Engineer: The target is a type II toxin-antitoxin system VapC family toxin from Methanobrevibacter.

Target sequence: MKYFVDSSYIIALIKEDDSLHDKSLEFLDLLDSNDCYINDLIINEVITVIGNKIDLKTANLAYGLLNSTFNIINGCSIKNFNEKTMIHYNKFSTKLSFTDCSIITCMKSENIKNLISFDNEFKKVNSITLIN

Starting nanobody, numbered sequentially like the target: QVQLQESGGGLVQAGGSLRLSCAASGRRSRLLIMGWFRQAPGKEREFVTAILRISGITNYADSVKGRFTISRDNAKNTAYLQMNSLKPEDTAVYYCAGSNSLGALLGDDFAYWGQGTQVTVSS

Modelled complex:
Amino acid sequence: MKYFVDSSYIIALIKEDDSLHDKSLEFLDLLDSNDCYINDLIINEVITVIGNKIDLKTANLAYGLLNSTFNIINGCSIKNFNEKTMIHYNKFSTKLSFTDCSIITCMKSENIKNLISFDNEFKKVNSITLIN
Amino acid sequence: QVQLQESGGGLVQAGGSLRLSCAASGRRSRLLIMGWFRQAPGKEREFVTAILRISGITNYADSVKGRFTISRDNAKNTAYLQMNSLKPEDTAVYYCAGSNSLGALLGDDFAYWGQGTQVTVSS
């Protein structure tokens, strides 16, 4: 199965004092046995958050985890990436961030239906099965 | 509630090999990090190695690099330590350890510990 994974899940996995940390550990078997995807915007967000909220040492470990665990989709390789993402952004009337909408664009491009995320705003997206 | 059980310790001559196993069981036994520490008589417990479950990234203490290899079988919830080219100074009680903190990959913040298994390397 193919799974896309967003920043909310990854941050919960890395930040031990996150209220959803224990919940995030329940998905480790799923990550182990499936093809899991992120995009370059998720790397940007995760590293920025972990560096600011924890420290640089943990941000370096997080970068290693991201590069070794996930297939990384480069948005620039998707034709009309930003235009497609803006279509989603308009559709959801800022209820989903532009980065959230970039996930929808990448999932459609790679024919990925399942999203691991703790962001319940994704329930509004009919084409996605939200795993939480 | 996580239980860690080591096996595979024993007596071996210098230059020999041993393979240690650590099975994790119990509730929430899917640990993010598994690793090995050792404690020689009269010394503090020291970090040997650790492995990240989901990607297999490893870290090794300098004293064992090139001789020891950590691996895991996630389906069995088990980590392995292959110890080659053993030296008398490797003689210690070896402890399996586990953590759900990413920092444990560097040897910090291990929360779960096995009972230990004796490794003795004779000259």

Analyst: All structures and binding outcomes here are computed by a model, not measured.

Engineer: What do R30I in the binder's CDR1 and L106P in CDR3 do?

Analyst: They are predicted to be tolerated, leaving the starting design as the reference. R30 gives up its salt bridge to target D29, while isoleucine rests against target L28, which may compensate. L106 lay against target K57 and L61, whereas proline only grazes K57.

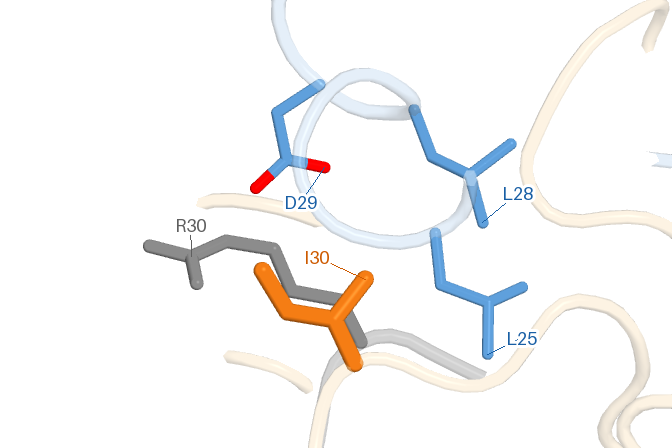
R30I beside target L25, L28 and D29, with the old side chain gray, the new one orange and target residues blue. Only one of the repeated predictions is pictured each time, with dashes for its possible hydrogen bonds; the text follows the consensus of the predictions, so the two can differ.

Engineer: How about S101D and L102I in CDR3?

Analyst: Little change is expected, so neither is kept. Aspartate sits closer than serine to the target's loop residue E16, but brings a like charge. Isoleucine keeps leucine's hydrophobic contacts with target L61 and L65 while losing I14.

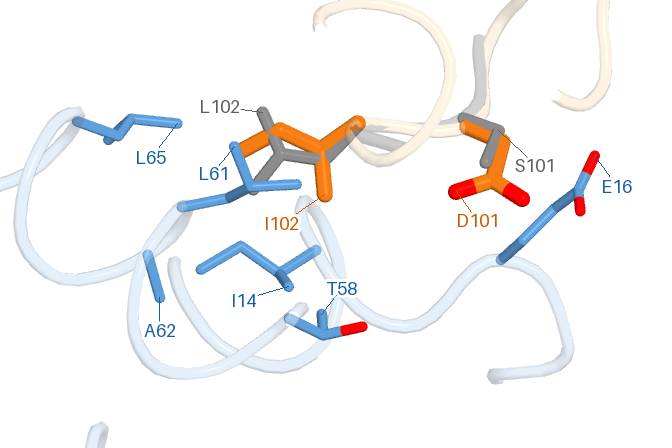
S101D and L102I with target I14, E16, L61 and L65.

Engineer: And R53F with I57M, in CDR2?

Analyst: This pair is expected to help and becomes the reference. R53 loses its salt bridges to target D29 and D32, and phenylalanine only brushes D32. Methionine retains isoleucine's contact with target G64 but not S68. Binder R28 switches its salt bridge from target D22 to E26, and binder R30 gains contact with target L28. These contacts don't readily explain the gain.

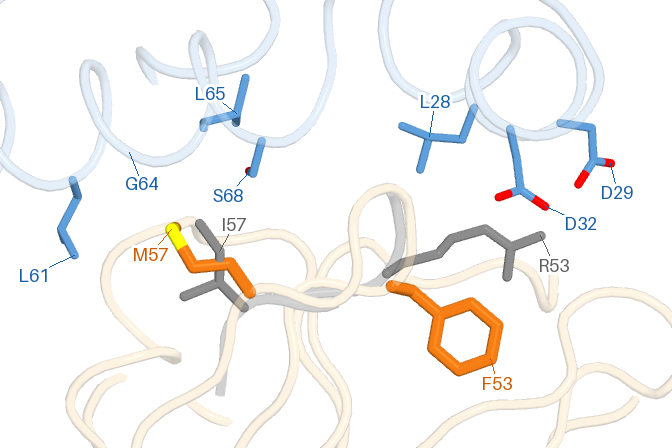
R53F and I57M with target L28, D29, D32, G64 and S68.

Engineer: What happens with R30N, M57H and N100I?

Analyst: The prediction is severely damaging, with no reliable binding arrangement. In the reference, R30 pairs with target D29, M57 touches target G64, and N100 in CDR3 lies against target L25 with a backbone hydrogen bond to H21. All three CDRs change together, so I can't assign blame.

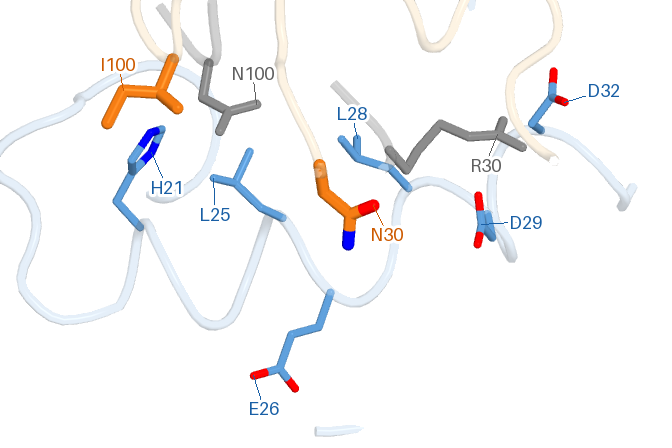
R30N and N100I near target H21, L25, L28 and D29.

Engineer: Suppose the step is S55I, S101D and G103D.

Analyst: That is expected to hurt badly, and the complex becomes uncertain. In CDR2, S55 hydrogen-bonds to target S68 and nestles against T69, where isoleucine may be too bulky. G103D puts a charge where glycine skimmed the target's hydrophobic L61. S101D appeared in a tolerated pair, so the other two are likelier causes.

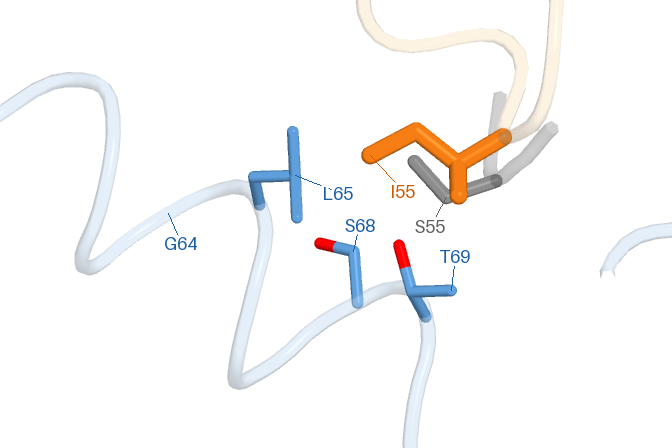
S55I with target G64, L65, S68 and T69.

Engineer: What about L32F in CDR1, with S55Y and S101D?

Analyst: Heavy damage is predicted, with no trustworthy placement of the binder. Binder L32 lightly touched target L13 and L28, and S55 sat against target S68 and T69. Either aromatic ring might need more room than its site offers.

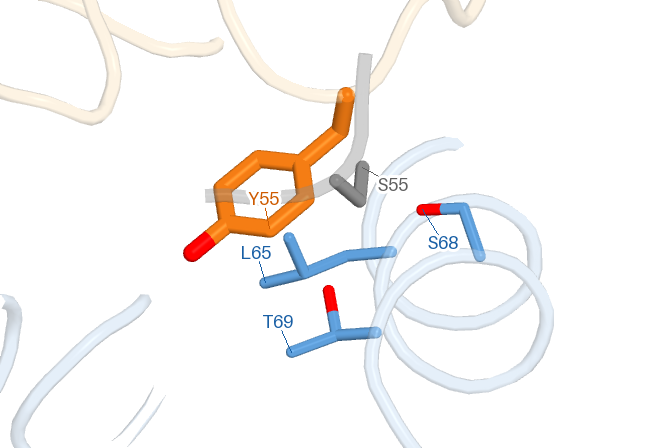
S55Y beside target L65, S68 and T69.

Engineer: How do I54S and M57T fare in CDR2?

Analyst: They are predicted to be tolerated, and the reference stays. Binder I54 leaned on target L28 and T69, while serine hydrogen-bonds to T69. Threonine replaces methionine's contact with hydrogen bonds to the target's G64 backbone and S68. Binder F53 gains target L31 and T69, but S55 loses its contacts. This stretch of helix seems to accept small polar partners.

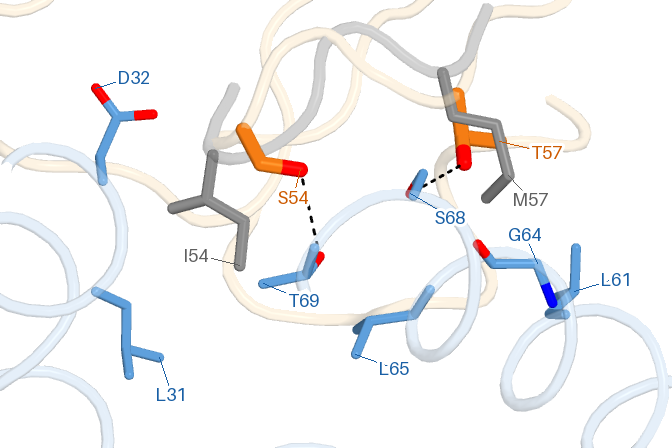
I54S and M57T with target G64, S68 and T69.

Engineer: And L31E in CDR1 with S55D?

Analyst: I expect those to hurt. Binder L31 grazed target L28, and glutamate finds no lasting partner. Aspartate at 55 loses serine's hydrogen bond and hardly reaches target S68. Binder R28 also loses its salt bridge to target E26. Extra negative charge may be unwelcome near this acidic surface.

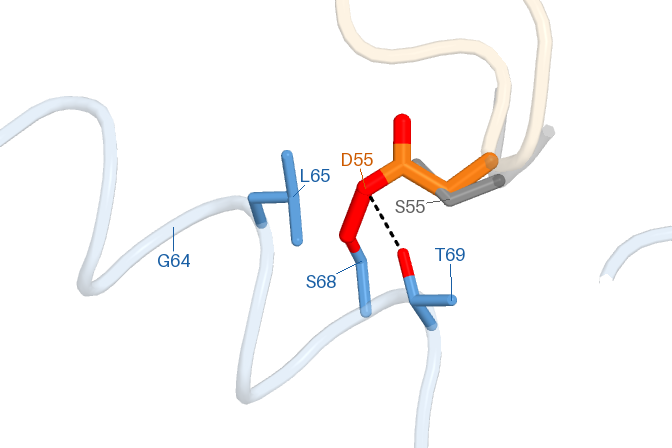
S55D near target L65, S68 and T69.

Engineer: What comes of R28G in CDR1, with G103L and D108E in CDR3?

Analyst: The trio is predicted to be advantageous and forms the new reference. Glutamate, one carbon longer than aspartate, makes a salt bridge with target K57, which D108 was only brushing. Leucine at 103 lightly touches target K57, T58 and L61, where glycine grazed only L61. Glycine at 28 abandons the salt bridge to target E26. Better reach from CDR3 may outweigh that loss, though no mutation is isolated.

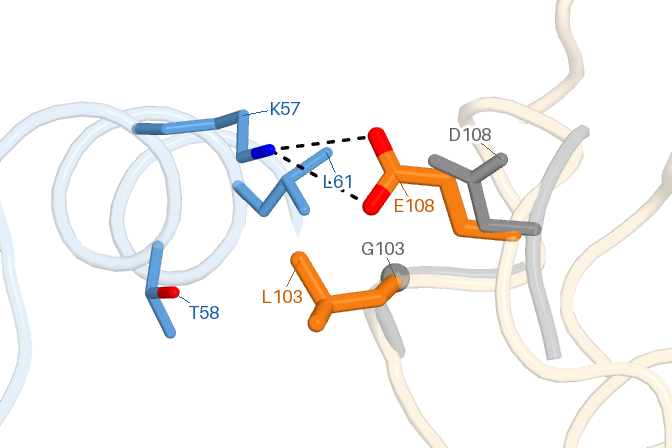
G103L and D108E with target K57, T58 and L61.

Engineer: What if we take N100H and L102R?

Analyst: They are expected to hurt greatly, leaving no dependable pose. L102 sits among target I14, L61 and L65, a hydrophobic patch where arginine's charge would probably be costly. Histidine may also disturb the fit N100 had against target H21 and L25.

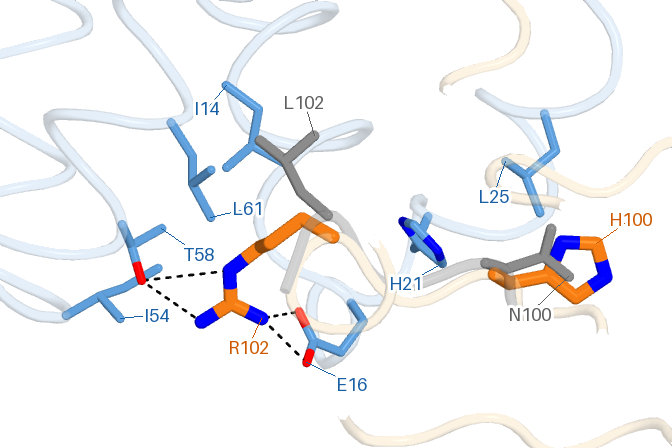
N100H and L102R with target I14, H21, L25 and L61.

Engineer: How does L32W do with S55H?

Analyst: Strongly damaging, by the prediction. Binder L32 contacted target L28, and tryptophan spreads across L13, I14, L25, L28 and L65. However, histidine loses serine's hydrogen bond to target S68, and binder L102 and L105 lose target L65 and L61, respectively. The larger residues may displace CDR3, so extra contact need not mean a better fit.

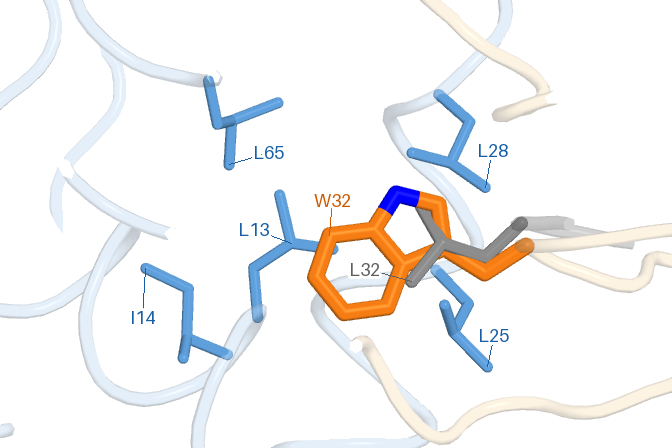
L32W among target L13, I14, L25, L28 and L65.

Engineer: Consider L52W, F53A and I54R, all in CDR2.

Analyst: A large setback is predicted: the set is damaging. Tryptophan extends leucine's contact with target L65 to L13, L28 and T69. But alanine loses most of F53's contact with target L28, D29 and D32. Arginine trades I54's hydrophobic contacts for a hydrogen bond to the target's L31 backbone and contact with D32, and binder S55 detaches. The loop probably seats less well.

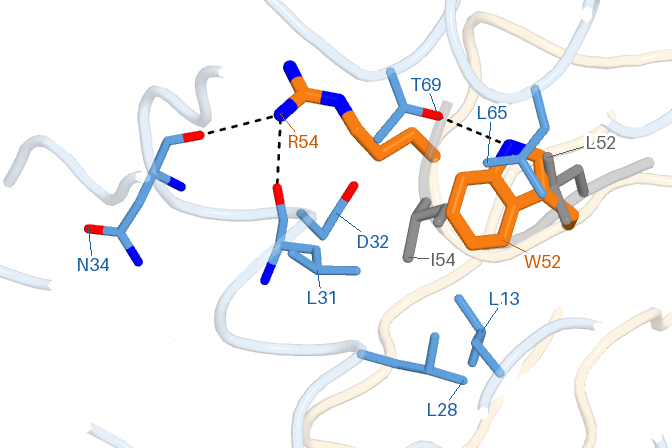
L52W and I54R with target L13, L28, L31, D32, L65 and T69.

Engineer: What about L32S with S55V?

Analyst: These should hurt substantially, as the model finds no convincing complex. Serine removes the hydrophobic side chain that binder L32 laid against target L28. Valine at 55 adds branching and lacks a hydroxyl for target S68. Either could be responsible.

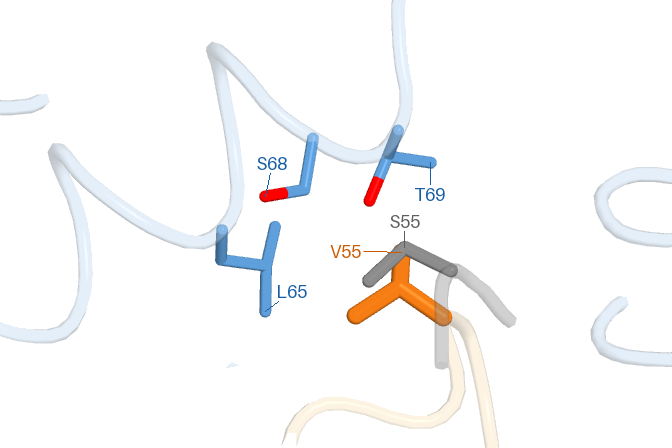
S55V beside target L65, S68 and T69.

Engineer: And R30S, L32N and N100E?

Analyst: They are predicted to be very damaging, and the binder's position is unresolved. Serine cannot make R30's salt bridge to target D29, asparagine puts a polar group where leucine met target L28, and glutamate brings charge to N100's place against target L25. A poorer match to those leucines is a plausible cause.

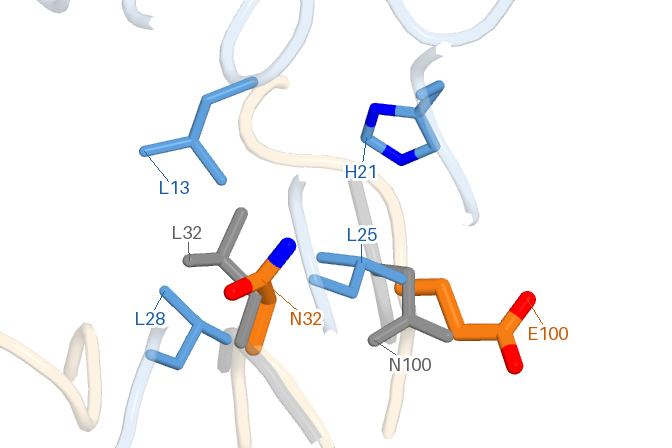
L32N and N100E with target L13, H21, L25 and L28.

Engineer: What do R30D, F53Y and I54E give?

Analyst: A step expected to hurt sharply, with no credible docking. Aspartate replaces the arginine paired with target D29, and glutamate replaces an isoleucine among target L28, L31, L65 and T69. Repulsion from target D29 and D32 and burial of charge are both possible. Tyrosine only adds a hydroxyl to the ring lying by those aspartates, and its share is unclear.

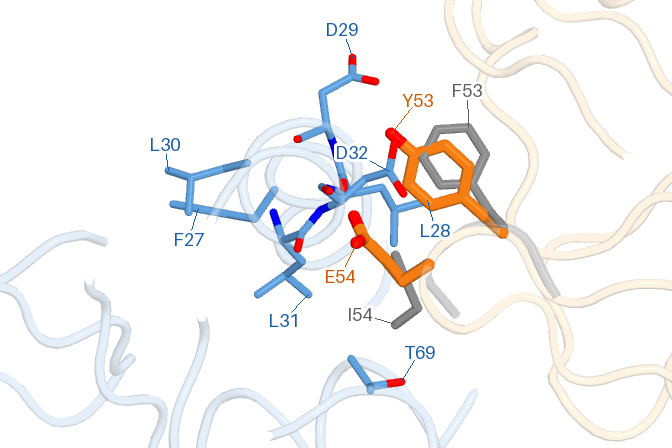
F53Y and I54E, with the variant overlaid on the reference's pose, near target L28, D29, L31, D32 and T69.

Engineer: How about L52I and S55A?

Analyst: The model predicts they are damaging. Isoleucine keeps leucine's contact with target L65, but alanine loses serine's hold on target S68 and T69. Binder I54 slips off target L28 and L31, while F53 trades target D32 for L31 and T69. The loop may settle less favorably.

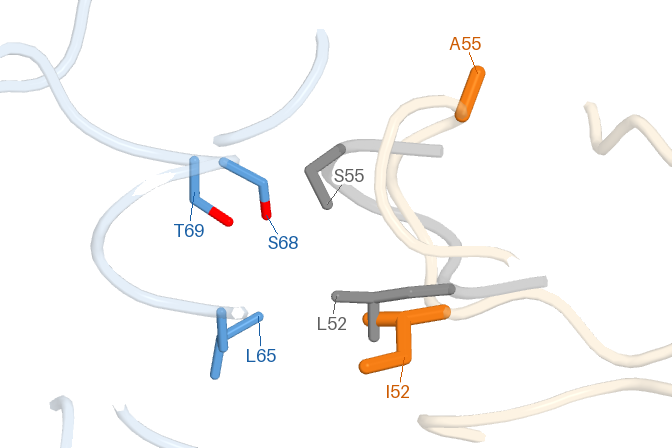
L52I and S55A with target L65, S68 and T69.

Engineer: And I54N with S55G?

Analyst: That combination is expected to help, so it becomes the reference. Asparagine exchanges isoleucine's hydrophobic contacts for a hydrogen bond to target T69. Glycine gives up serine's contacts, but its flexibility may let the loop adjust in a way alanine could not. Binder F53 gains target L31, and R30 adds a salt bridge to target D32. Neither mutation can be credited alone.

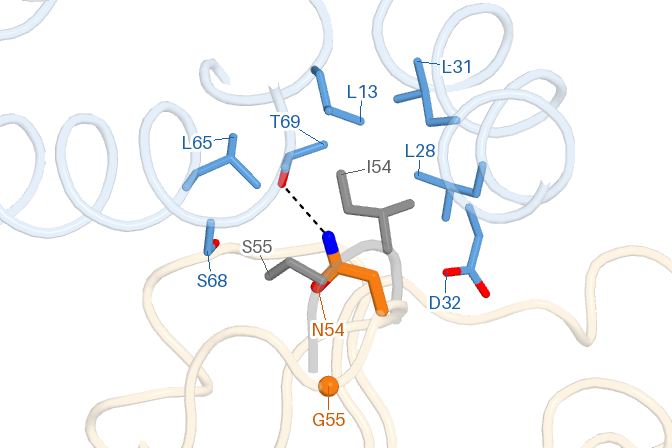
I54N and S55G with target L28, L31, D32, S68 and T69.

Engineer: Which design is best overall?

Analyst: The one carrying R28G, R53F, I54N, S55G, I57M, G103L and D108E. It is predicted to bind far better than the start, with a confidently modelled interface.

Its sequence is: QVQLQESGGGLVQAGGSLRLSCAASGRGSRLLIMGWFRQAPGKEREFVTAILFNGGMTNYADSVKGRFTISRDNAKNTAYLQMNSLKPEDTAVYYCAGSNSLLALLGEDFAYWGQGTQVTVSS

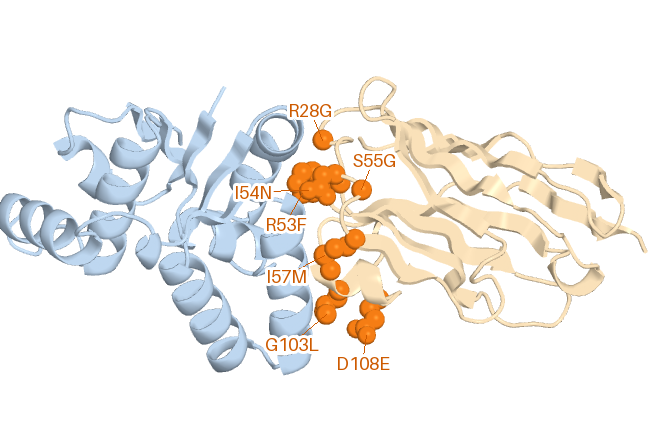
The whole final complex, with the target pale blue, the binder pale orange and side chains that differ from the start as orange spheres.

Engineer: So what does this target want from a binder?

Analyst: The predictions favor hydrophobic cover for its helices: binder L32 and F53 on target L28, with F53 also on L31, and binder M57, L102, L105 and L106 around target L61. Polar partners border that patch. Binder R30 pairs with target D29 and D32, framework N74 hydrogen-bonds to target D32, binder E108 pairs with target K57, and binder N100 meets target H21 and L25.

Near target S68 and T69, they favor a small, neutral hydrogen-bonding residue at binder position 54, and serine or, alongside N54, glycine at 55.

They argue against larger side chains at binder position 55, charge at 54 or 102, acids facing target D29 and D32, and replacing binder L32 or N100. Since these mutations all came in groups, each preference remains an inference.